Student: The target is a bacterial nucleotidyltransferase domain-containing protein: MISRITNGTISNHIAGLCQSIVDKFRPHKVILFGSYAYGTPAPDSDIDLLVVMPYAGKEMEKMVEVRRLLDSSMPVDVLVKTPHQIEEQIGLGDLFINEVLEKGKVLYEAGDS

The starting nanobody is: QVQLVESGGGLVQAGGSLRLSCAASRSDFRFNIMGWYRQAPGKQRELVADIDIAGSTTIADSVKGRFTIARDNAKNTAYLQMNSLKPEDTAVYYCNALRFYPAGIYLWGQGTQVTVSS

Here is the predicted structure of the unmutated complex.
Amino acid sequence: MISRITNGTISNHIAGLCQSIVDKFRPHKVILFGSYAYGTPAPDSDIDLLVVMPYAGKEMEKMVEVRRLLDSSMPVDVLVKTPHQIEEQIGLGDLFINEVLEKGKVLYEAGDS
Amino acid sequence: QVQLVESGGGLVQAGGSLRLSCAASRSDFRFNIMGWYRQAPGKQRELVADIDIAGSTTIADSVKGRFTIARDNAKNTAYLQMNSLKPEDTAVYYCNALRFYPAGIYLWGQGTQVTVSS
């Protein structure tokens, strides 16, 4: 069996989610993590996305705003972090953020150099 | 239309090296996650290595320390450097390209045979 993001149906669905997020919010990055990126997903596994972007106000409110955009037939979990939160969590040795950044797959990155 | 063309396979003695190339024609290659997969007879296709759009890599445990993946966006090519080859590395090696923005792409190459003799 081919791994998760190399399944054509799965990759098309994730691309749709990524396109919706990028078109609406113009984030700095969208990163796929969890079982679809580096594990063995089960049929009920979440598609796990990290959206890196600046935002004003409370993180929970921004996460709800992003999640409401995503009308997905598959389970989706979305985290939203600012670039400063990412830097801070790296500096604190946060195991979760380090795993996501080390093993996750960058699906979109703003800026072209 | 985008196509993936693998090259560099062949017969090699155990302990030897090969470099596989995967050239993408007429694509925005820099937006692709590029990967190498392999399938031995009677086995399922498995990930060998991939490299995302930011240059971060994943290497399968079975080949870690022996294989590396690289990309050259100017040449629209991904490379799999295979060192210290073993008979169990014998397989058909497939290149894969995925893009998630602005439009999804999902492509496989035709495969290239690698045979490692003892």

Tutor: Every complex here is a computed model, and every binding outcome a prediction rather than a measurement.

Student: Numbering each chain sequentially, binder Tyr101 in CDR3 touches target Gln19, Val22 and Tyr108, and hydrogen-bonds to Asp23 and Arg26. What does Y101F do?

Tutor: Predicted binding is far weaker. Phenylalanine keeps the ring contacts but lacks the hydroxyl, so the lost hydrogen bonds are the likely cause. The starting design remains the incumbent, our best so far.

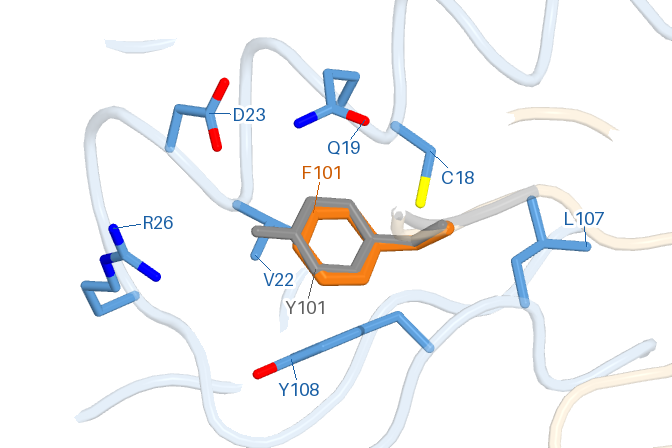
Y101F, with the old side chain gray, the new one orange, and target residues, including Asp23 and Arg26, blue. Throughout, dashed lines are the polar contacts of just the one model drawn; a bond that most other predictions lack is treated as absent in the text.

Student: Binder Ile53 in CDR2 rests against target Val106 and Tyr108. How does I53T fare?

Tutor: It is a large predicted loss. Threonine trades that packing for a hydrogen bond to the target's Val106 backbone, and binder Trp108 loses contact with target Thr6. A small polar residue probably covers this hydrophobic patch poorly.

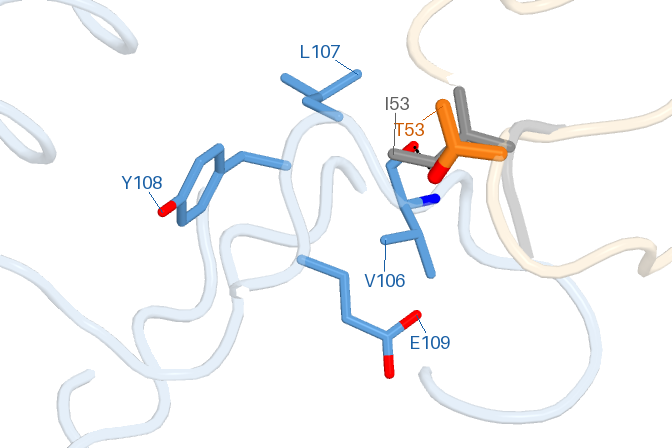
I53T beside target Val106 and Tyr108.

Student: And Y106F? Binder Tyr106 in CDR3 lies along target Thr6, Asn7 and Gly8, hydrogen-bonding to the Thr6 backbone.

Tutor: This mutant is predicted to bind more tightly and becomes the incumbent. The ring now meets target Ser11 and Asn12, while binder Ser56 gains a hydrogen bond to the target's Glu102 backbone. Perhaps the hydroxyl held the loop in a less favorable position.

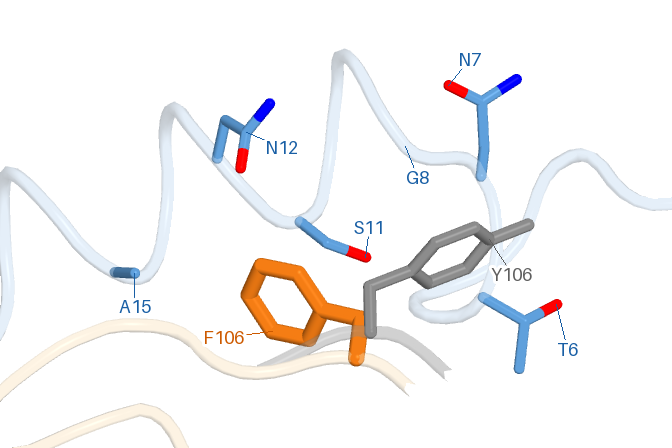
Y106F among target Thr6, Ser11 and Asn12.

Student: Binder Leu98 in CDR3 contacts target Ile5 and Thr6. What happens with L98T?

Tutor: The mutant is much less likely to bind, by the model. Threonine makes no consistent contact with the target, suggesting that leucine's longer, nonpolar side chain is needed to reach this helix.

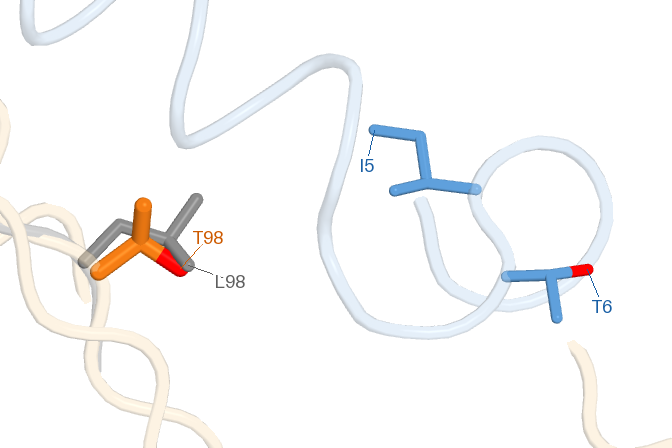
L98T with target Ile5 and Thr6.

Student: In the incumbent, CDR3's Pro102 only grazes target Gln19. What about P102L?

Tutor: It is a far poorer predicted binder, with no reliable placement on the target. So slight a contact doesn't explain that. Proline restricts the backbone, and may shape the loop carrying binder Phe100 and Tyr101.

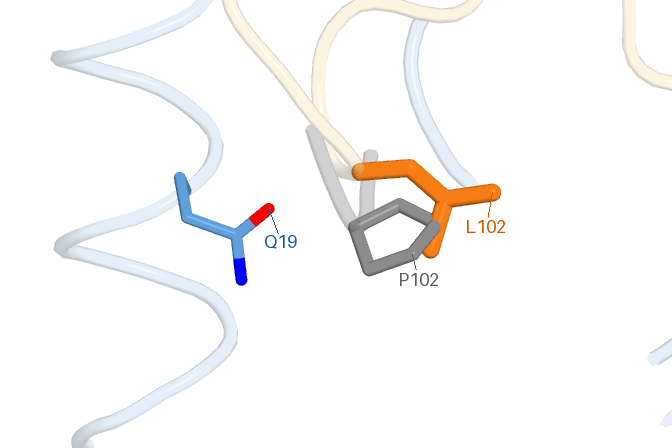
P102L near target Gln19.

Student: Binder Phe106 sits against target Ser11 and Asn12. What if F106E puts a charge there?

Tutor: Predicted binding is about the same, so the incumbent keeps phenylalanine. Glutamate touches target Thr6 instead. Apparently this position does not require an aromatic ring.

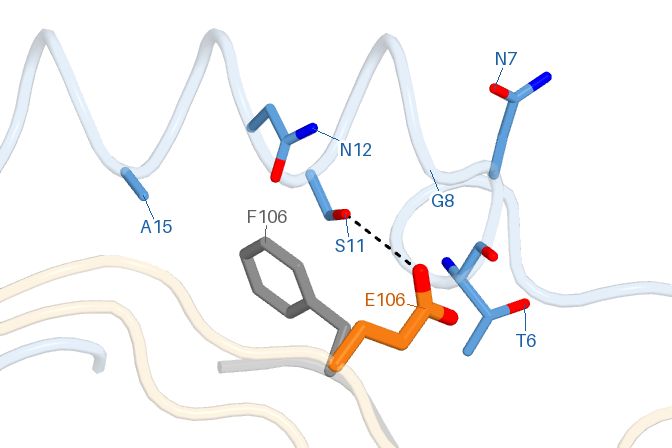
F106E with target Thr6, Ser11 and Asn12.

Student: How does Y101F fare alongside binder Phe106? Tyr101 still touches target Gln19, Val22 and Tyr108, and bonds to Asp23 and Arg26.

Tutor: It is predicted to bind more weakly than the incumbent. The ring contacts survive, but the hydrogen bonds go, as does the one from binder Ser56 to target Glu102. The hydroxyl seems useful in both backgrounds.

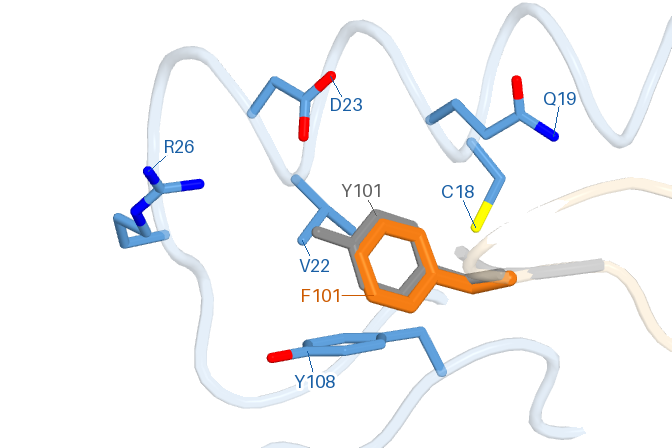
Y101F facing target Gln19, Val22, Asp23 and Arg26.

Student: Binder Asp52 in CDR2 contacts target Lys105 and Val106, hydrogen-bonding to the latter's backbone. What does D52N give?

Tutor: A large predicted loss, and the model finds no convincing arrangement for the complex. Asparagine is nearly the same size, so aspartate may matter for its negative charge near the lysine, or for having an acceptor oxygen where asparagine has a donor group.

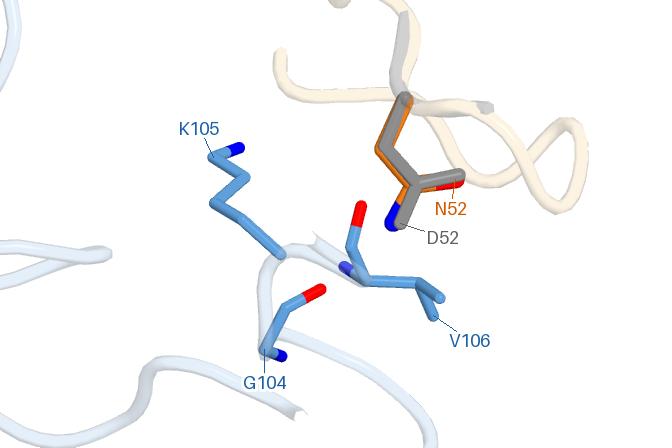
D52N laid onto the incumbent's pose, by target Lys105 and Val106.

Student: Binder Phe100 in CDR3 nestles among target Ser11, Ile14, Ala15 and Leu107. How about F100S?

Tutor: Predicted binding is much weaker, and where the nanobody sits becomes uncertain. Small, polar serine presumably leaves this mostly hydrophobic site between helix and strand unfilled.

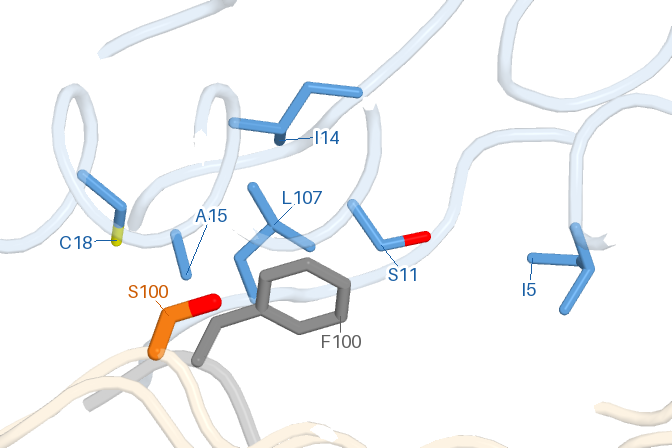
F100S among target Ser11, Ile14, Ala15 and Leu107.

Student: Binder Ser56 in CDR2 hydrogen-bonds to the backbone of target Glu102. What comes of S56K?

Tutor: The prediction is essentially unchanged, and serine stays. Lysine lies against target Leu101 and Glu102 and bonds to the Gly104 backbone, so the new contacts may simply offset the old one.

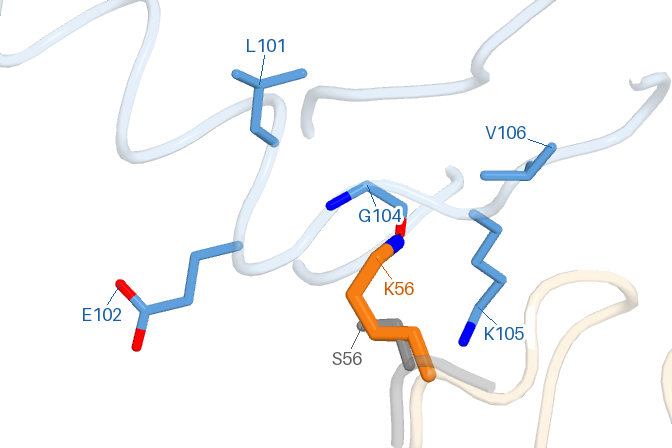
S56K beside target Leu101, Glu102 and Gly104.

Student: Back at binder Phe100, against target Ser11, Ile14, Ala15 and Leu107, what does F100N do?

Tutor: By the model, that mutant is far less likely to bind, and no dependable complex emerges. Asparagine is larger than serine, but its polar amide is probably ill suited to burial among nonpolar side chains.

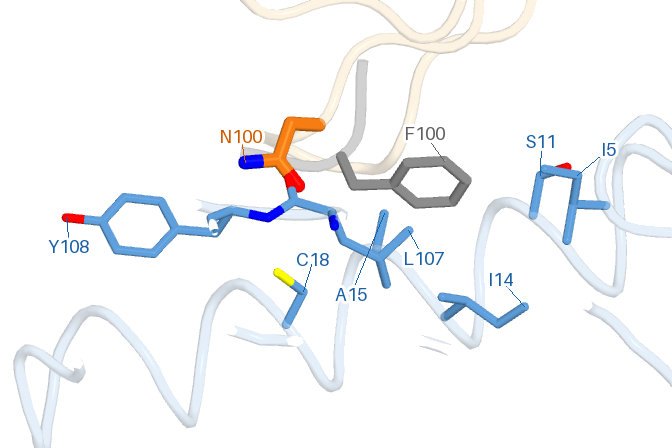
F100N overlaid on the incumbent's pose, with target Ile14, Ala15 and Leu107.

Student: And D52T, replacing the binder aspartate that meets target Lys105 and the Val106 backbone?

Tutor: It is predicted to bind far more weakly, with no trustworthy contacts to inspect. Threonine can form hydrogen bonds, but it is neutral and branches near the backbone, so polarity alone appears insufficient.

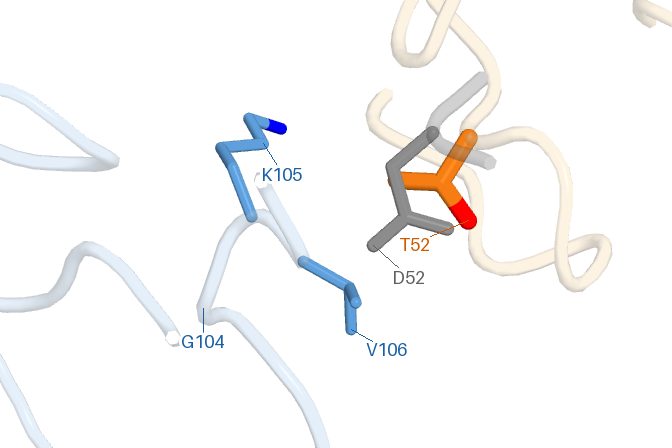
D52T placed on the incumbent's pose, near target Lys105 and Val106.

Student: Y101G removes the binder side chain that reaches target Gln19, Val22, Asp23, Arg26 and Tyr108. What follows?

Tutor: A much poorer predicted binder, whose position on the target is unresolved. Glycine offers neither ring nor hydroxyl, and its flexibility may also loosen CDR3.

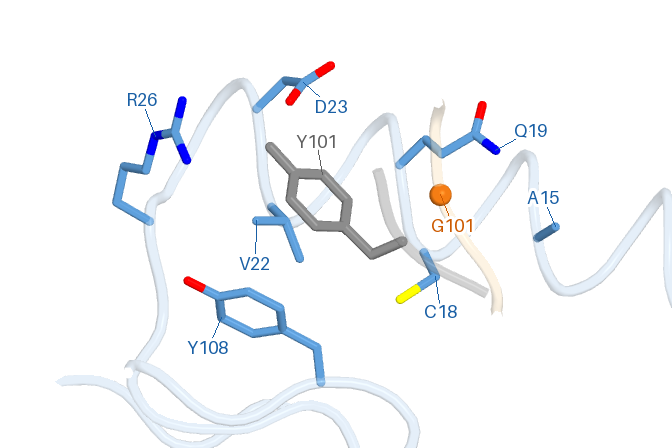
Y101G superimposed on the incumbent's pose, with target Val22, Asp23 and Tyr108.

Student: What about F100L, offering target Ser11, Ile14, Ala15 and Leu107 a leucine in place of the binder's ring?

Tutor: The predicted loss is large, and the model cannot place the nanobody with any certainty. Being hydrophobic seems not to be enough: the site probably favors phenylalanine's size and flat shape.

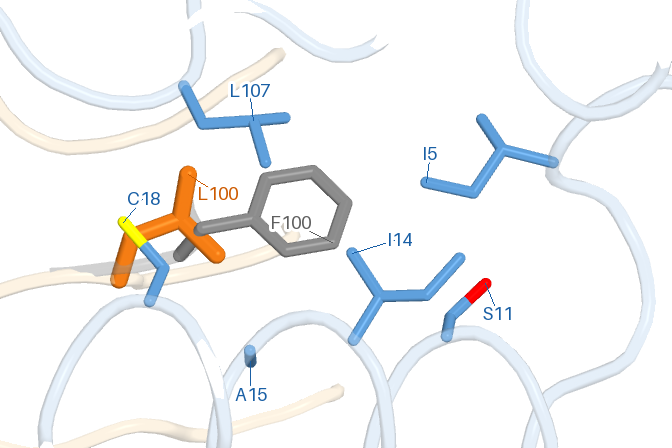
F100L amid target Ile14, Ala15 and Leu107.

Student: Binder Ala54 in CDR2 touches target Val106. How does A54G compare?

Tutor: Predicted binding is weaker. Glycine hardly reaches that valine, and binder Ser56 loses its bond to the target's Glu102 backbone. The missing methyl group or a more flexible CDR2 could be responsible.

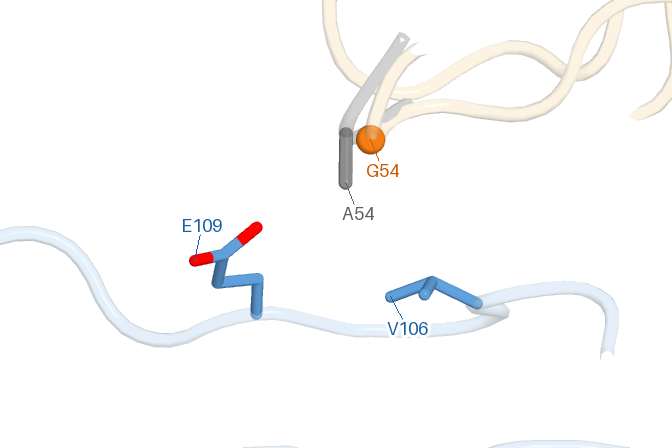
A54G near target Val106 and Glu109.

Student: What does P102S do to the binder, given that the proline just brushes target Gln19?

Tutor: It makes binding much less likely, by the model, and leaves no well-defined complex. Serine and leucine differ greatly yet fare alike, which fits a role for proline in loop shape.

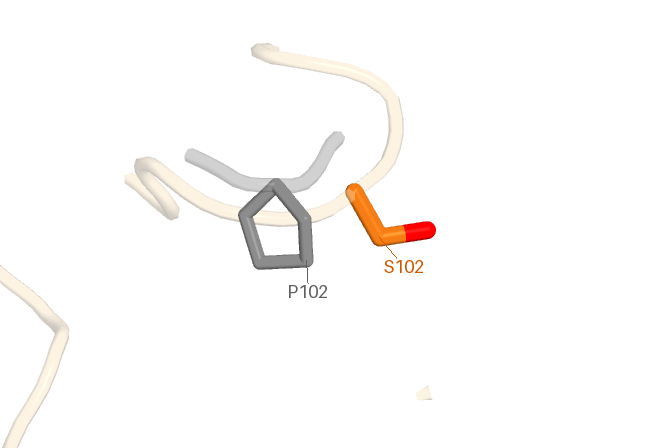
P102S laid onto the incumbent's pose, with no target residue close enough to draw.

Student: Suppose D52M puts methionine where the binder's aspartate engages target Lys105 and Val106?

Tutor: Predicted binding is far weaker, with no clear docking position. Like asparagine and threonine, methionine lacks the compact carboxylate that this stretch of target strand seems to favor.

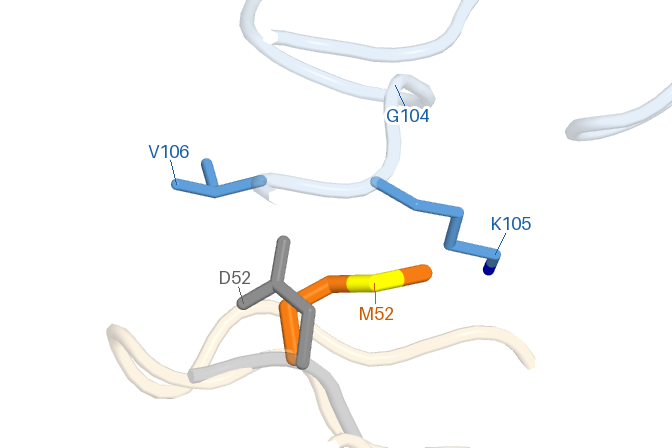
D52M overlaid on the incumbent's pose, beside target Lys105 and Val106.

Student: Binder Gly104 in CDR3 has only marginal contact with target Ala15. What is the result of G104Q?

Tutor: It is a much poorer predicted binder, and its placement is unreliable. The contacts don't say why. There may be no room for a side chain, or the loop may need backbone angles that glycine adopts most easily.

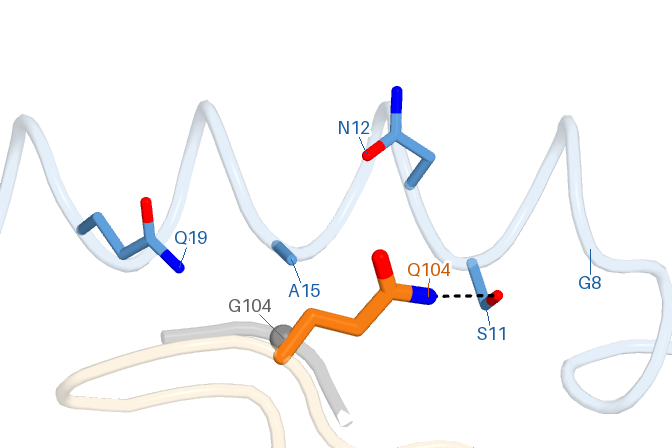
G104Q near target Asn12, Ala15 and Gln19.

Student: Binder Ile53 leans on target Val106 and Tyr108. What happens with I53M?

Tutor: It is a predicted gain, and becomes the incumbent. Methionine keeps the contact with target Val106 but not Tyr108. Binder Asn32 now touches target Leu107 and bonds to its backbone, binder Ser56 bonds to the target's Gly104 backbone, and binder Ala54 loses its contact with target Val106. A flexible, unbranched hydrophobic side chain may let the neighboring loops settle against the strand.

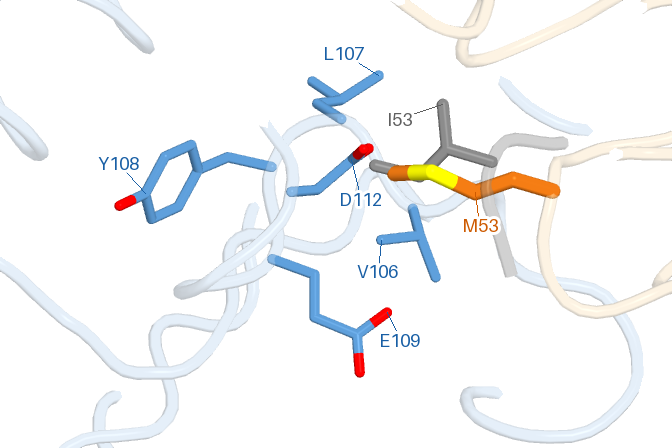
I53M beside target Val106, Leu107 and Tyr108.

Student: Which design is best overall?

Tutor: The one carrying Y106F and I53M, which has a confidently modeled interface and is predicted to bind more tightly than the start: QVQLVESGGGLVQAGGSLRLSCAASRSDFRFNIMGWYRQAPGKQRELVADIDMAGSTTIADSVKGRFTIARDNAKNTAYLQMNSLKPEDTAVYYCNALRFYPAGIFLWGQGTQVTVSS

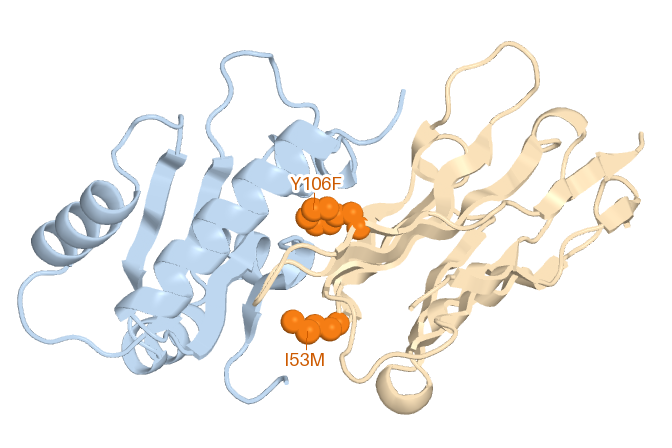
The final complex, with the target pale blue, the binder pale orange, and binder Met53 and Phe106 as orange spheres.

Student: So what does this target want from a binder?

Tutor: In CDR3, the predictions favor nonpolar Leu98 reaching target Ile5 and Thr6, aromatic Phe100 against target Ile14, Ala15 and Leu107, and Tyr101 with its ring on target Val22 and its hydroxyl toward Asp23. They also favor keeping binder Pro102 and Gly104, probably for loop shape.

In CDR2, they favor Asp52 beside target Lys105 and the Val106 backbone, and a sizeable hydrophobic residue at 53, with methionine the best tried. Binder Asp50 forms a salt bridge with target Lys105 and binder Thr58 hydrogen-bonds to it, though no mutant tests either.

There is some freedom at binder position 56, where serine and lysine fare alike, and at 106, where phenylalanine beats tyrosine and glutamate does about as well as phenylalanine. The predictions argue against shrinking the binder's side chains at 53, 54, 98, 100 or 101, removing the carboxylate at 52, or assuming that a loop residue is free to change because it makes little contact.